Nanobody design against a plant UBC core domain-containing protein

The target was a UBC core domain-containing protein from Magnoliopsida: MAGRIARLRLAEERRLWRMDHPHGFVAKPETAPDGSVNLMVWHCFIPGKPASDWEGGYYPMTIHFSENYPFMPPKCKFPQGFFHPNVYPSGKVCLQSLFNQGHGWSPTITVKEILIAIPYLLDWPSPNYKAQTDSYNMYIQDNAEYRRRVRQQAEQYPAFF

The starting nanobody, numbered sequentially along the chain rather than by an antibody scheme, was: EVQLLESGGGEVQPGGSLRLSCAASGFTLSDNGMSWYRQAPGKQREWVSYINTEGSAFYAESVKGRFTISRDNAKNTLYLQMSSLRAEDTAVYYCAKIDLSKSFRLLTDDSYVWGQGTLVTVKP

Folding the sequences together gives this model.
Amino acid sequence: MAGRIARLRLAEERRLWRMDHPHGFVAKPETAPDGSVNLMVWHCFIPGKPASDWEGGYYPMTIHFSENYPFMPPKCKFPQGFFHPNVYPSGKVCLQSLFNQGHGWSPTITVKEILIAIPYLLDWPSPNYKAQTDSYNMYIQDNAEYRRRVRQQAEQYPAFF
Amino acid sequence: EVQLLESGGGEVQPGGSLRLSCAASGFTLSDNGMSWYRQAPGKQREWVSYINTEGSAFYAESVKGRFTISRDNAKNTLYLQMSSLRAEDTAVYYCAKIDLSKSFRLLTDDSYVWGQGTLVTVKP
């Protein structure tokens, strides 16, 4: 059946994440109203990279998996209107920007690897993938203002502790 | 008991075409998702394509638009039609079946039943 591979893979990735994950990251599958776990949607919090303009921010992100995962990449979404050159206005991350130096998506890439890569993407936008016009143009043409807006956004997403 | 046998490899000039075959035995091919992988000399094995049980096809970015995965259920055979071949497509090509009886994890080598491979050489 469609989705069996996806669910087996995600159950294993959840198990490994629960055993060991980087400090500051949260990633949990969604719980349906009937109490069942929906492995196809994960709710995450991503810490801003230390020593960057993103530091101090604690950014909510959801991950949505297709029934053909891991042979199809997931969709990662920040809140609508999230300020970043490689994030669409809807909040969807341009995943090509995470893999611009490799082979693109590979089914061996894990949720943990995606999550660990996100703080680096935030700090180092790819100039090759213009997902959002205003932030992209600012990043290229007025970097001082770009950095101010990033720091302003970080204040909107404070850490719980 | 489960066996996968690739064939159809060979030498080809840039821009050329080849069709790889993977004859399956010991299981019904159409009941399983099937993959093609490749391994260039000195490099790690790389995912190329996947076809699910419903016949939907998925491709690595490097081959999208040039390669087509398909199957013939009557012959229990998986295919990879390769066109517009480039030097970087030179590799041993493997078909692979996910072994759901194993500890299914991050799709490591032990998550699959592999064929022996068929060599494709694209002349420089």

All structures and binding effects described here were predicted by computation, and none is an experimental finding.

The first candidate changed the binder's Phe58 to Asn in CDR2 and Leu107 to Phe in CDR3. Taken together, these changes were predicted to favor binding. Phe58 had rested against target Asn68 and Met72, whereas Asn58 hydrogen-bonded to Asn68 and met Phe71. Binder Tyr50 and Ser56 also engaged Asn68. Phe107 kept the leucine's contacts with target Pro70 and Phe71, gave up Pro107 and reached Ile5 and Arg9. Either the polar pairing or the broader ring could have helped, and this candidate became the template.

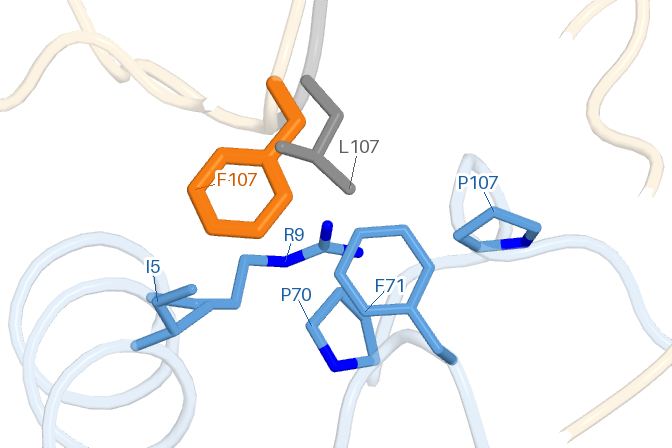
Leu107 to Phe, with the old side chain gray, the new one orange, and target Ile5, Arg9, Pro70, Phe71 and Pro107 blue. Dashes in these pictures mark polar contacts in a single prediction; only those that persist from model to model count as bonds in the text.

The candidate with Asn52 to Asp in CDR2 and Leu106 to Tyr in CDR3 was modelled as a far worse binder than the template. Asn52 had hydrogen-bonded to target Asn68, and Leu106 had lain against target Arg9, Glu13, Leu16 and Thr110. No reliable complex emerged, so the added charge and the added bulk both remained suspects.

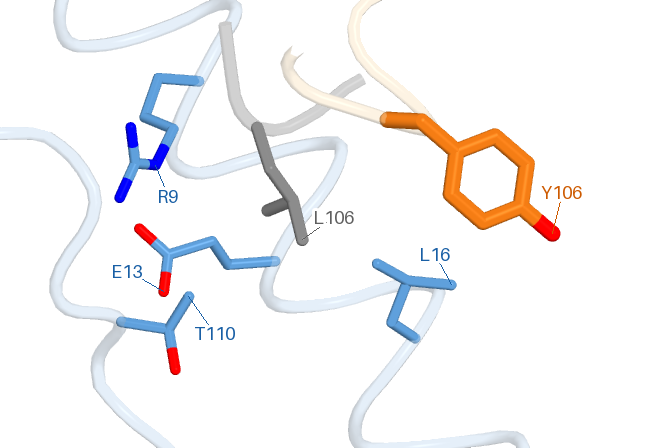
Leu106 to Tyr, overlaid on the template's pose, with target Arg9, Glu13, Leu16 and Thr110.

Tyr50 to Gln in CDR2 and Leu100 to Thr in CDR3, when placed in the template, seemed highly unfavorable to predicted binding. Tyr50 had covered target Asn68 and Phe71, while Leu100 had met target Arg4 and Leu8. Both replacements offered less nonpolar surface, a plausible cost, although the binder's position was too uncertain to check this.

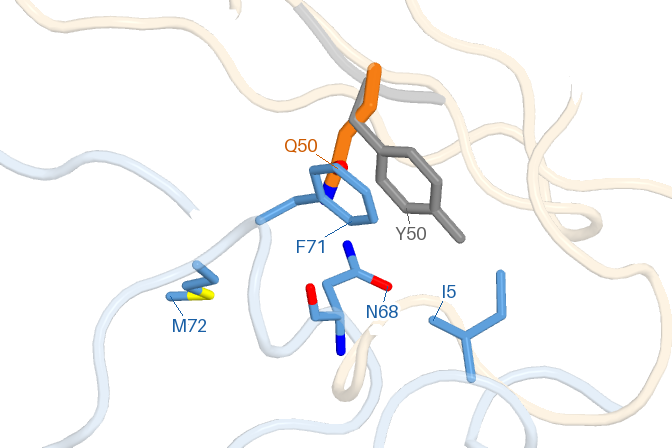
Tyr50 to Gln, overlaid on the template's pose, with target Ile5, Asn68, Phe71 and Met72.

Next came Asn52 to Thr and Thr53 to Ser, both in CDR2. Relative to the template, expected affinity was sharply lowered, and the binder could not be placed with confidence. Thr53 had only grazed target Met1 and Ala2, so I suspect the loss of the Asn52 amide that bonded to target Asn68, but the changes were not separated.

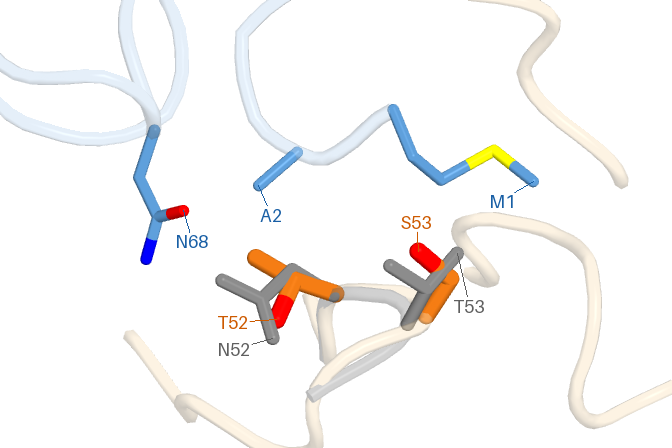
Asn52 to Thr and Thr53 to Ser, overlaid on the template's pose, with target Met1, Ala2 and Asn68.

With Tyr50 to Ala and Leu100 to Ile in the binder, computed binding went down steeply, leaving no dependable structure. Isoleucine preserved the hydrophobic character of position 100, whereas alanine removed the whole ring that had lain against target Asn68 and Phe71. The missing ring seemed the likelier cause, though the different branching of isoleucine might also have mattered.

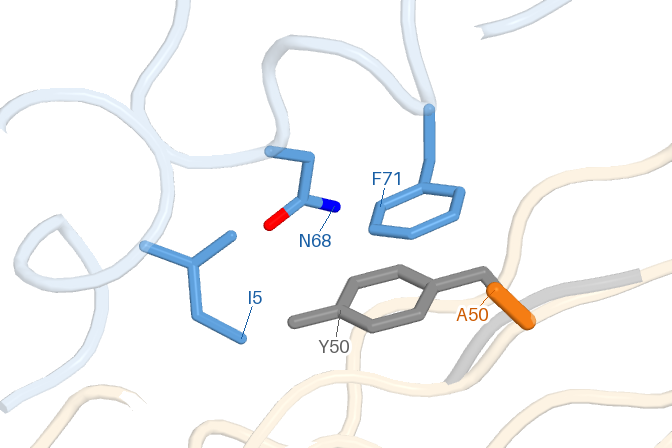
Tyr50 to Ala, overlaid on the template's pose, with target Ile5, Asn68 and Phe71.

Ser103 to Ile, in CDR3, appeared to improve predicted binding. The serine had made no consistent contact, but isoleucine settled against Leu8 and Arg9 on the target's helix, probably by offering a nonpolar partner to the leucine and the arginine's aliphatic stem. Binder Phe104, Phe107 and Tyr112 picked up target Glu12, Pro107 and Phe71, respectively, while binder Asn58 slipped off Phe71. Ile103 was carried into the template.

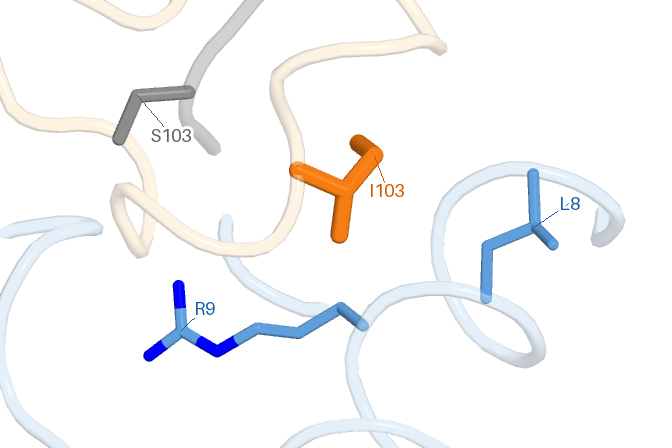
Ser103 to Ile, with the earlier binder overlaid on the new pose, beside target Leu8 and Arg9.

Taken as a pair, Glu54 to Asp in CDR2 and Leu100 to Glu in CDR3 appeared to favor binding in the model. Leu100 had been touching only target Arg4. Glu100 formed a salt bridge with that arginine and also lay along Ile5 and Leu8. Asp54 retained the contact with target Ala2 but sat near the like charge of Glu67. Binder Asn52 gained hydrogen bonds to the backbone of both those residues, while Phe107 lost target Pro107. The salt bridge was an attractive explanation, but the closer CDR2 fit could equally have contributed. Both changes joined the template.

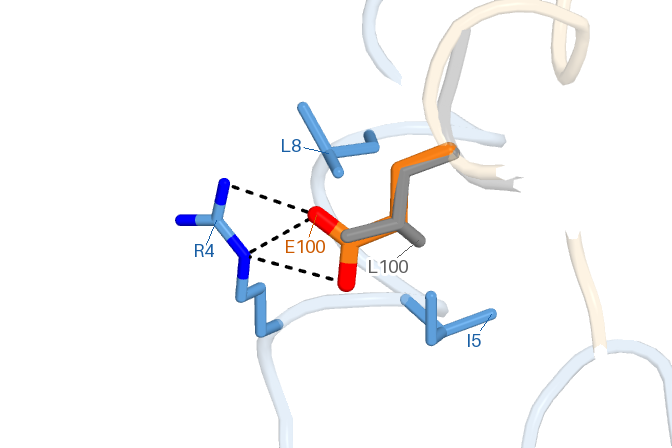
Leu100 to Glu, with target Arg4, Ile5 and Leu8.

The CDR3 candidate with Phe104 to Tyr and Phe107 to Tyr was predicted to be a worse binder than the template. Tyr107 kept the phenylalanine's contacts and added a hydrogen bond to the backbone of target Ile5. However, Tyr104 only brushed target Glu12, which binder Leu106 now contacted, and binder Ile103 and Tyr112 lost target Arg9 and Phe71, respectively. The new bond may not have repaid the looser packing and the cost of stripping water from a hydroxyl.

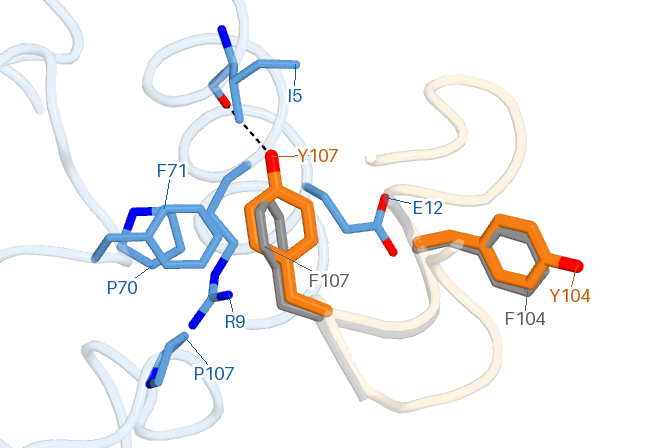
Phe104 to Tyr and Phe107 to Tyr, with target Ile5, Arg9, Glu12, Pro70, Phe71 and Pro107.

Ile98 to Glu and Leu106 to Ile, placed in the template's CDR3, seemed strongly unfavorable to modelled binding. Ile98 had contacted target Ile5, and Leu106 target Leu16. A carboxylate would be a poor partner for Ile5, but without a trustworthy pose I could not distinguish that from the altered shape at position 106.

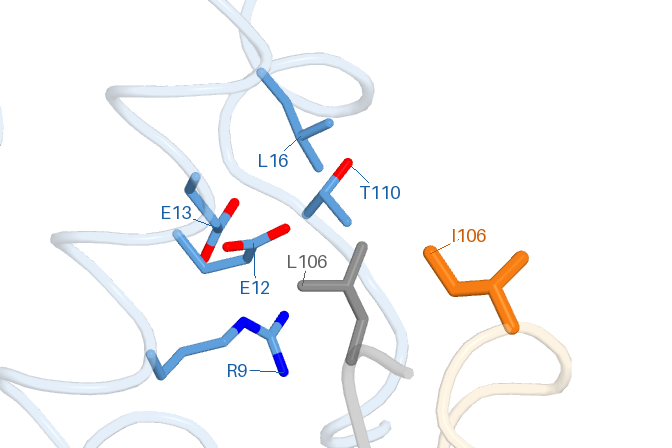
Leu106 to Ile, overlaid on the template's pose, with target Arg9, Glu12, Glu13, Leu16 and Thr110.

Another candidate combined Tyr50 to Gln and Thr53 to Tyr in CDR2. Its predicted affinity fell far below the template's, and its placement was unreliable. It removed both the ring that met target Asn68 and Phe71 and the threonine that by now hydrogen-bonded to the backbone of target Ala2. The earlier candidates lacking Tyr50 cast suspicion on that change.

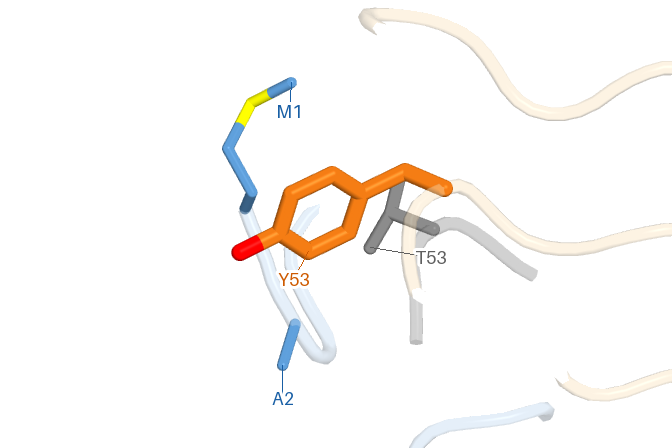
Thr53 to Tyr, with target Met1 and Ala2.

Taken on its own, Thr53 to Phe appeared roughly neutral for predicted binding. The binder exchanged its hydrogen bond to target Ala2 for packing against Met1, Ala2, Arg4 and Ile5. Among other shifts, the backbone of binder Asp31 bonded to target Arg4, and binder Tyr50 lost target Asn68. Gains and losses presumably balanced, and the template kept Thr53. Room for a ring here also pointed back to Gln50 in the preceding candidate.

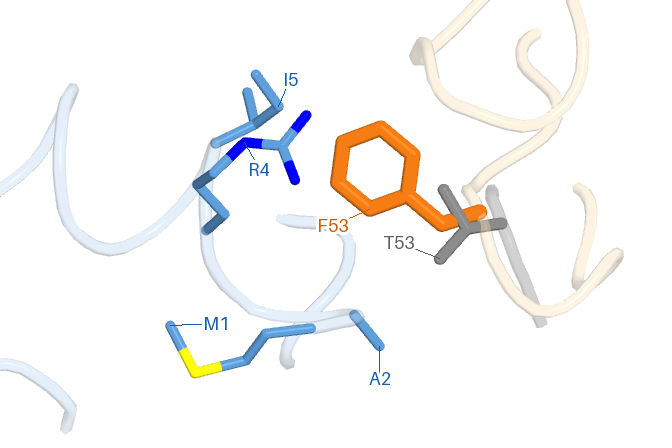
Thr53 to Phe, with target Met1, Ala2, Arg4 and Ile5.

The Asn58 to Val candidate was computed to be about as good a binder as the template, which was retained. In this template, Asn58 had hydrogen-bonded to target Asn68 and again touched Phe71, whereas valine leaned on Asn68 and Met72. That hydrogen bond therefore seemed dispensable when a compact side chain filled the space.

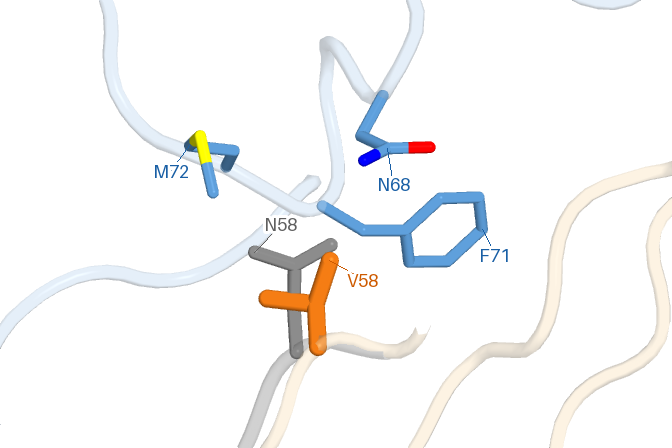
Asn58 to Val, with target Asn68, Phe71 and Met72.

Tyr50 to Ile, placed alone in the template, seemed severely unfavorable to predicted binding, and no credible complex was obtained. Here no second change could share the blame. Hydrophobicity alone was apparently insufficient, which suggested that target Asn68 and Phe71 needed the reach and flat aromatic face of the tyrosine.

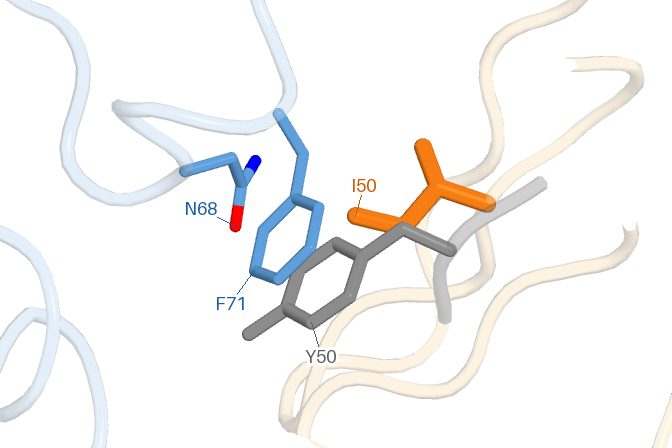
Tyr50 to Ile, with target Asn68 and Phe71.

Then came Asp54 to Tyr in CDR2. Relative to the template, expected affinity was lowered. Tyrosine removed the like-charge pairing with target Glu67, contacted Met1 and Ala2, and hydrogen-bonded to the Ala2 backbone. Yet binder Asn52 lost its packing on Ala2 and its bonds to the Ala2 and Glu67 backbone. The larger residue seemed to gain its contacts at its neighbor's expense.

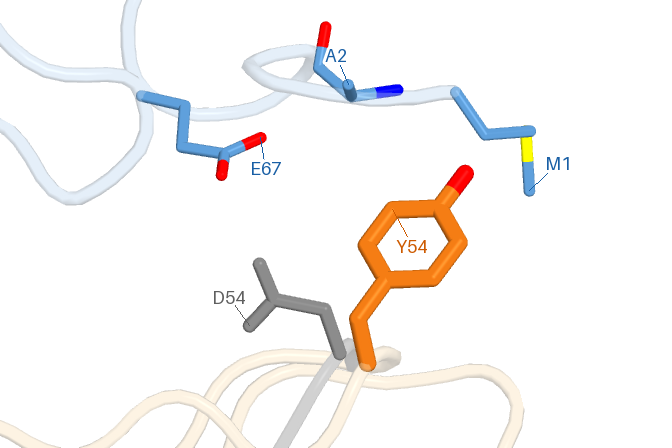
Asp54 to Tyr, with target Met1, Ala2 and Glu67.

With Ile103 to Leu and Phe107 to Gln in CDR3, modelled binding dropped a long way. Leu103 kept target Leu8 but lost Arg9. Gln107 found no lasting contact where phenylalanine had spanned target Ile5, Arg9, Pro70 and Phe71. A flexible amide probably suited that largely nonpolar patch poorly, although neither change was tested alone.

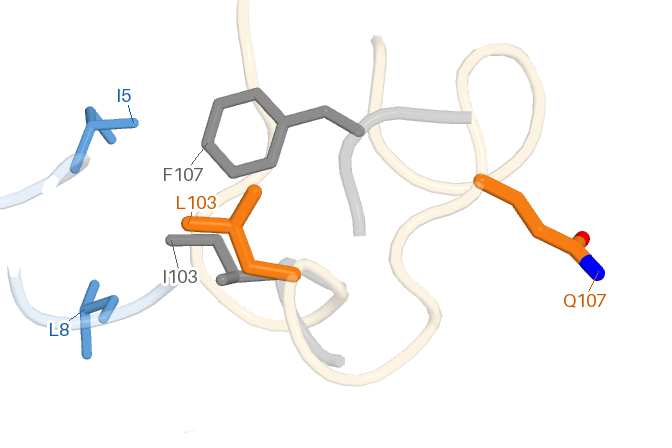
Ile103 to Leu and Phe107 to Gln, with the earlier binder overlaid on the new pose, beside target Ile5 and Leu8.

Asn58 to Phe, which restored the binder's starting residue, appeared to impair predicted binding greatly. The ring lay against target Asn68 and Met72 without the asparagine's hydrogen bond, while binder Tyr50 lost target Asn68 and binder Asn52 lost its hold on target Ala2. Valine had contacted the same residues without a clear penalty, so bulk disturbing the neighbors was a likelier cause than the missing bond at position 58.

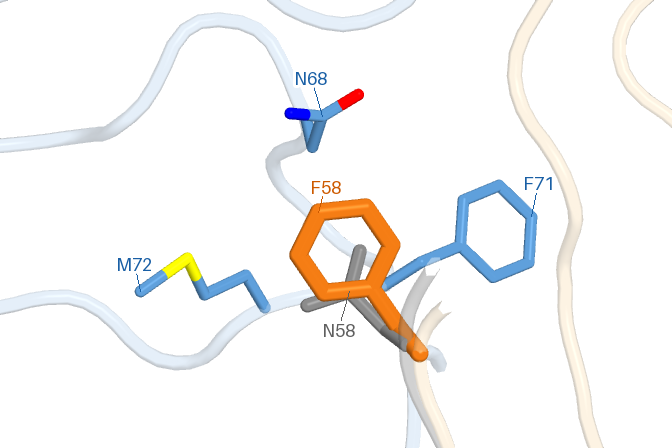
Asn58 to Phe, with target Asn68, Phe71 and Met72.

The best design overall carried Glu54 to Asp, Phe58 to Asn, Leu100 to Glu, Ser103 to Ile and Leu107 to Phe. It was predicted to bind far better than the starting nanobody, with a confidently modelled interface.

Its sequence was: EVQLLESGGGEVQPGGSLRLSCAASGFTLSDNGMSWYRQAPGKQREWVSYINTDGSANYAESVKGRFTISRDNAKNTLYLQMSSLRAEDTAVYYCAKIDESKIFRLFTDDSYVWGQGTLVTVKP

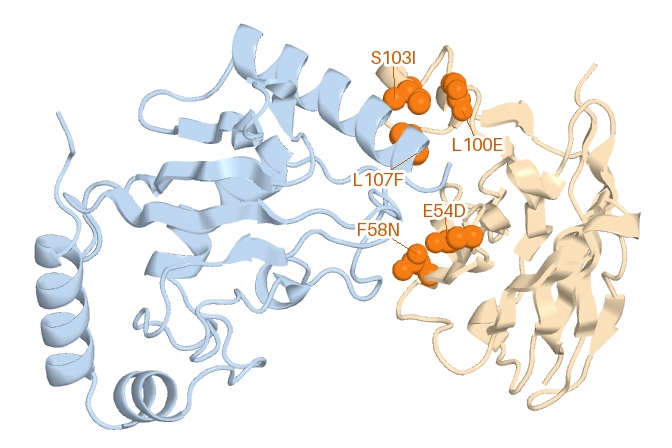
The whole final complex, with the target pale blue, the binder pale orange and side chains that differ from the start as orange spheres.

The predictions favored a binder that held the target's loop around Asn68 and Phe71 with CDR2, supported by framework Trp47, and its N-terminal helix with CDR3. In CDR2 they favored tyrosine at 50 and a compact residue, asparagine or valine, at 58. Asn52 appeared valuable for bonding to target Asn68 and the nearby backbone, though it was replaced only in pairs. Position 53 accepted threonine or phenylalanine.

In CDR3, the clearest preference was for isoleucine over serine at 103, against target Leu8 and Arg9. Paired changes suggested phenylalanine at 107 to bridge helix and loop, glutamate at 100 beside target Arg4, and keeping the nonpolar Ile98, Phe104 and Leu106. The predictions argued against removing the ring at 50 or putting bulky aromatics at 54 or 58 and, less directly, against adding polar groups at 98, 104 or 107.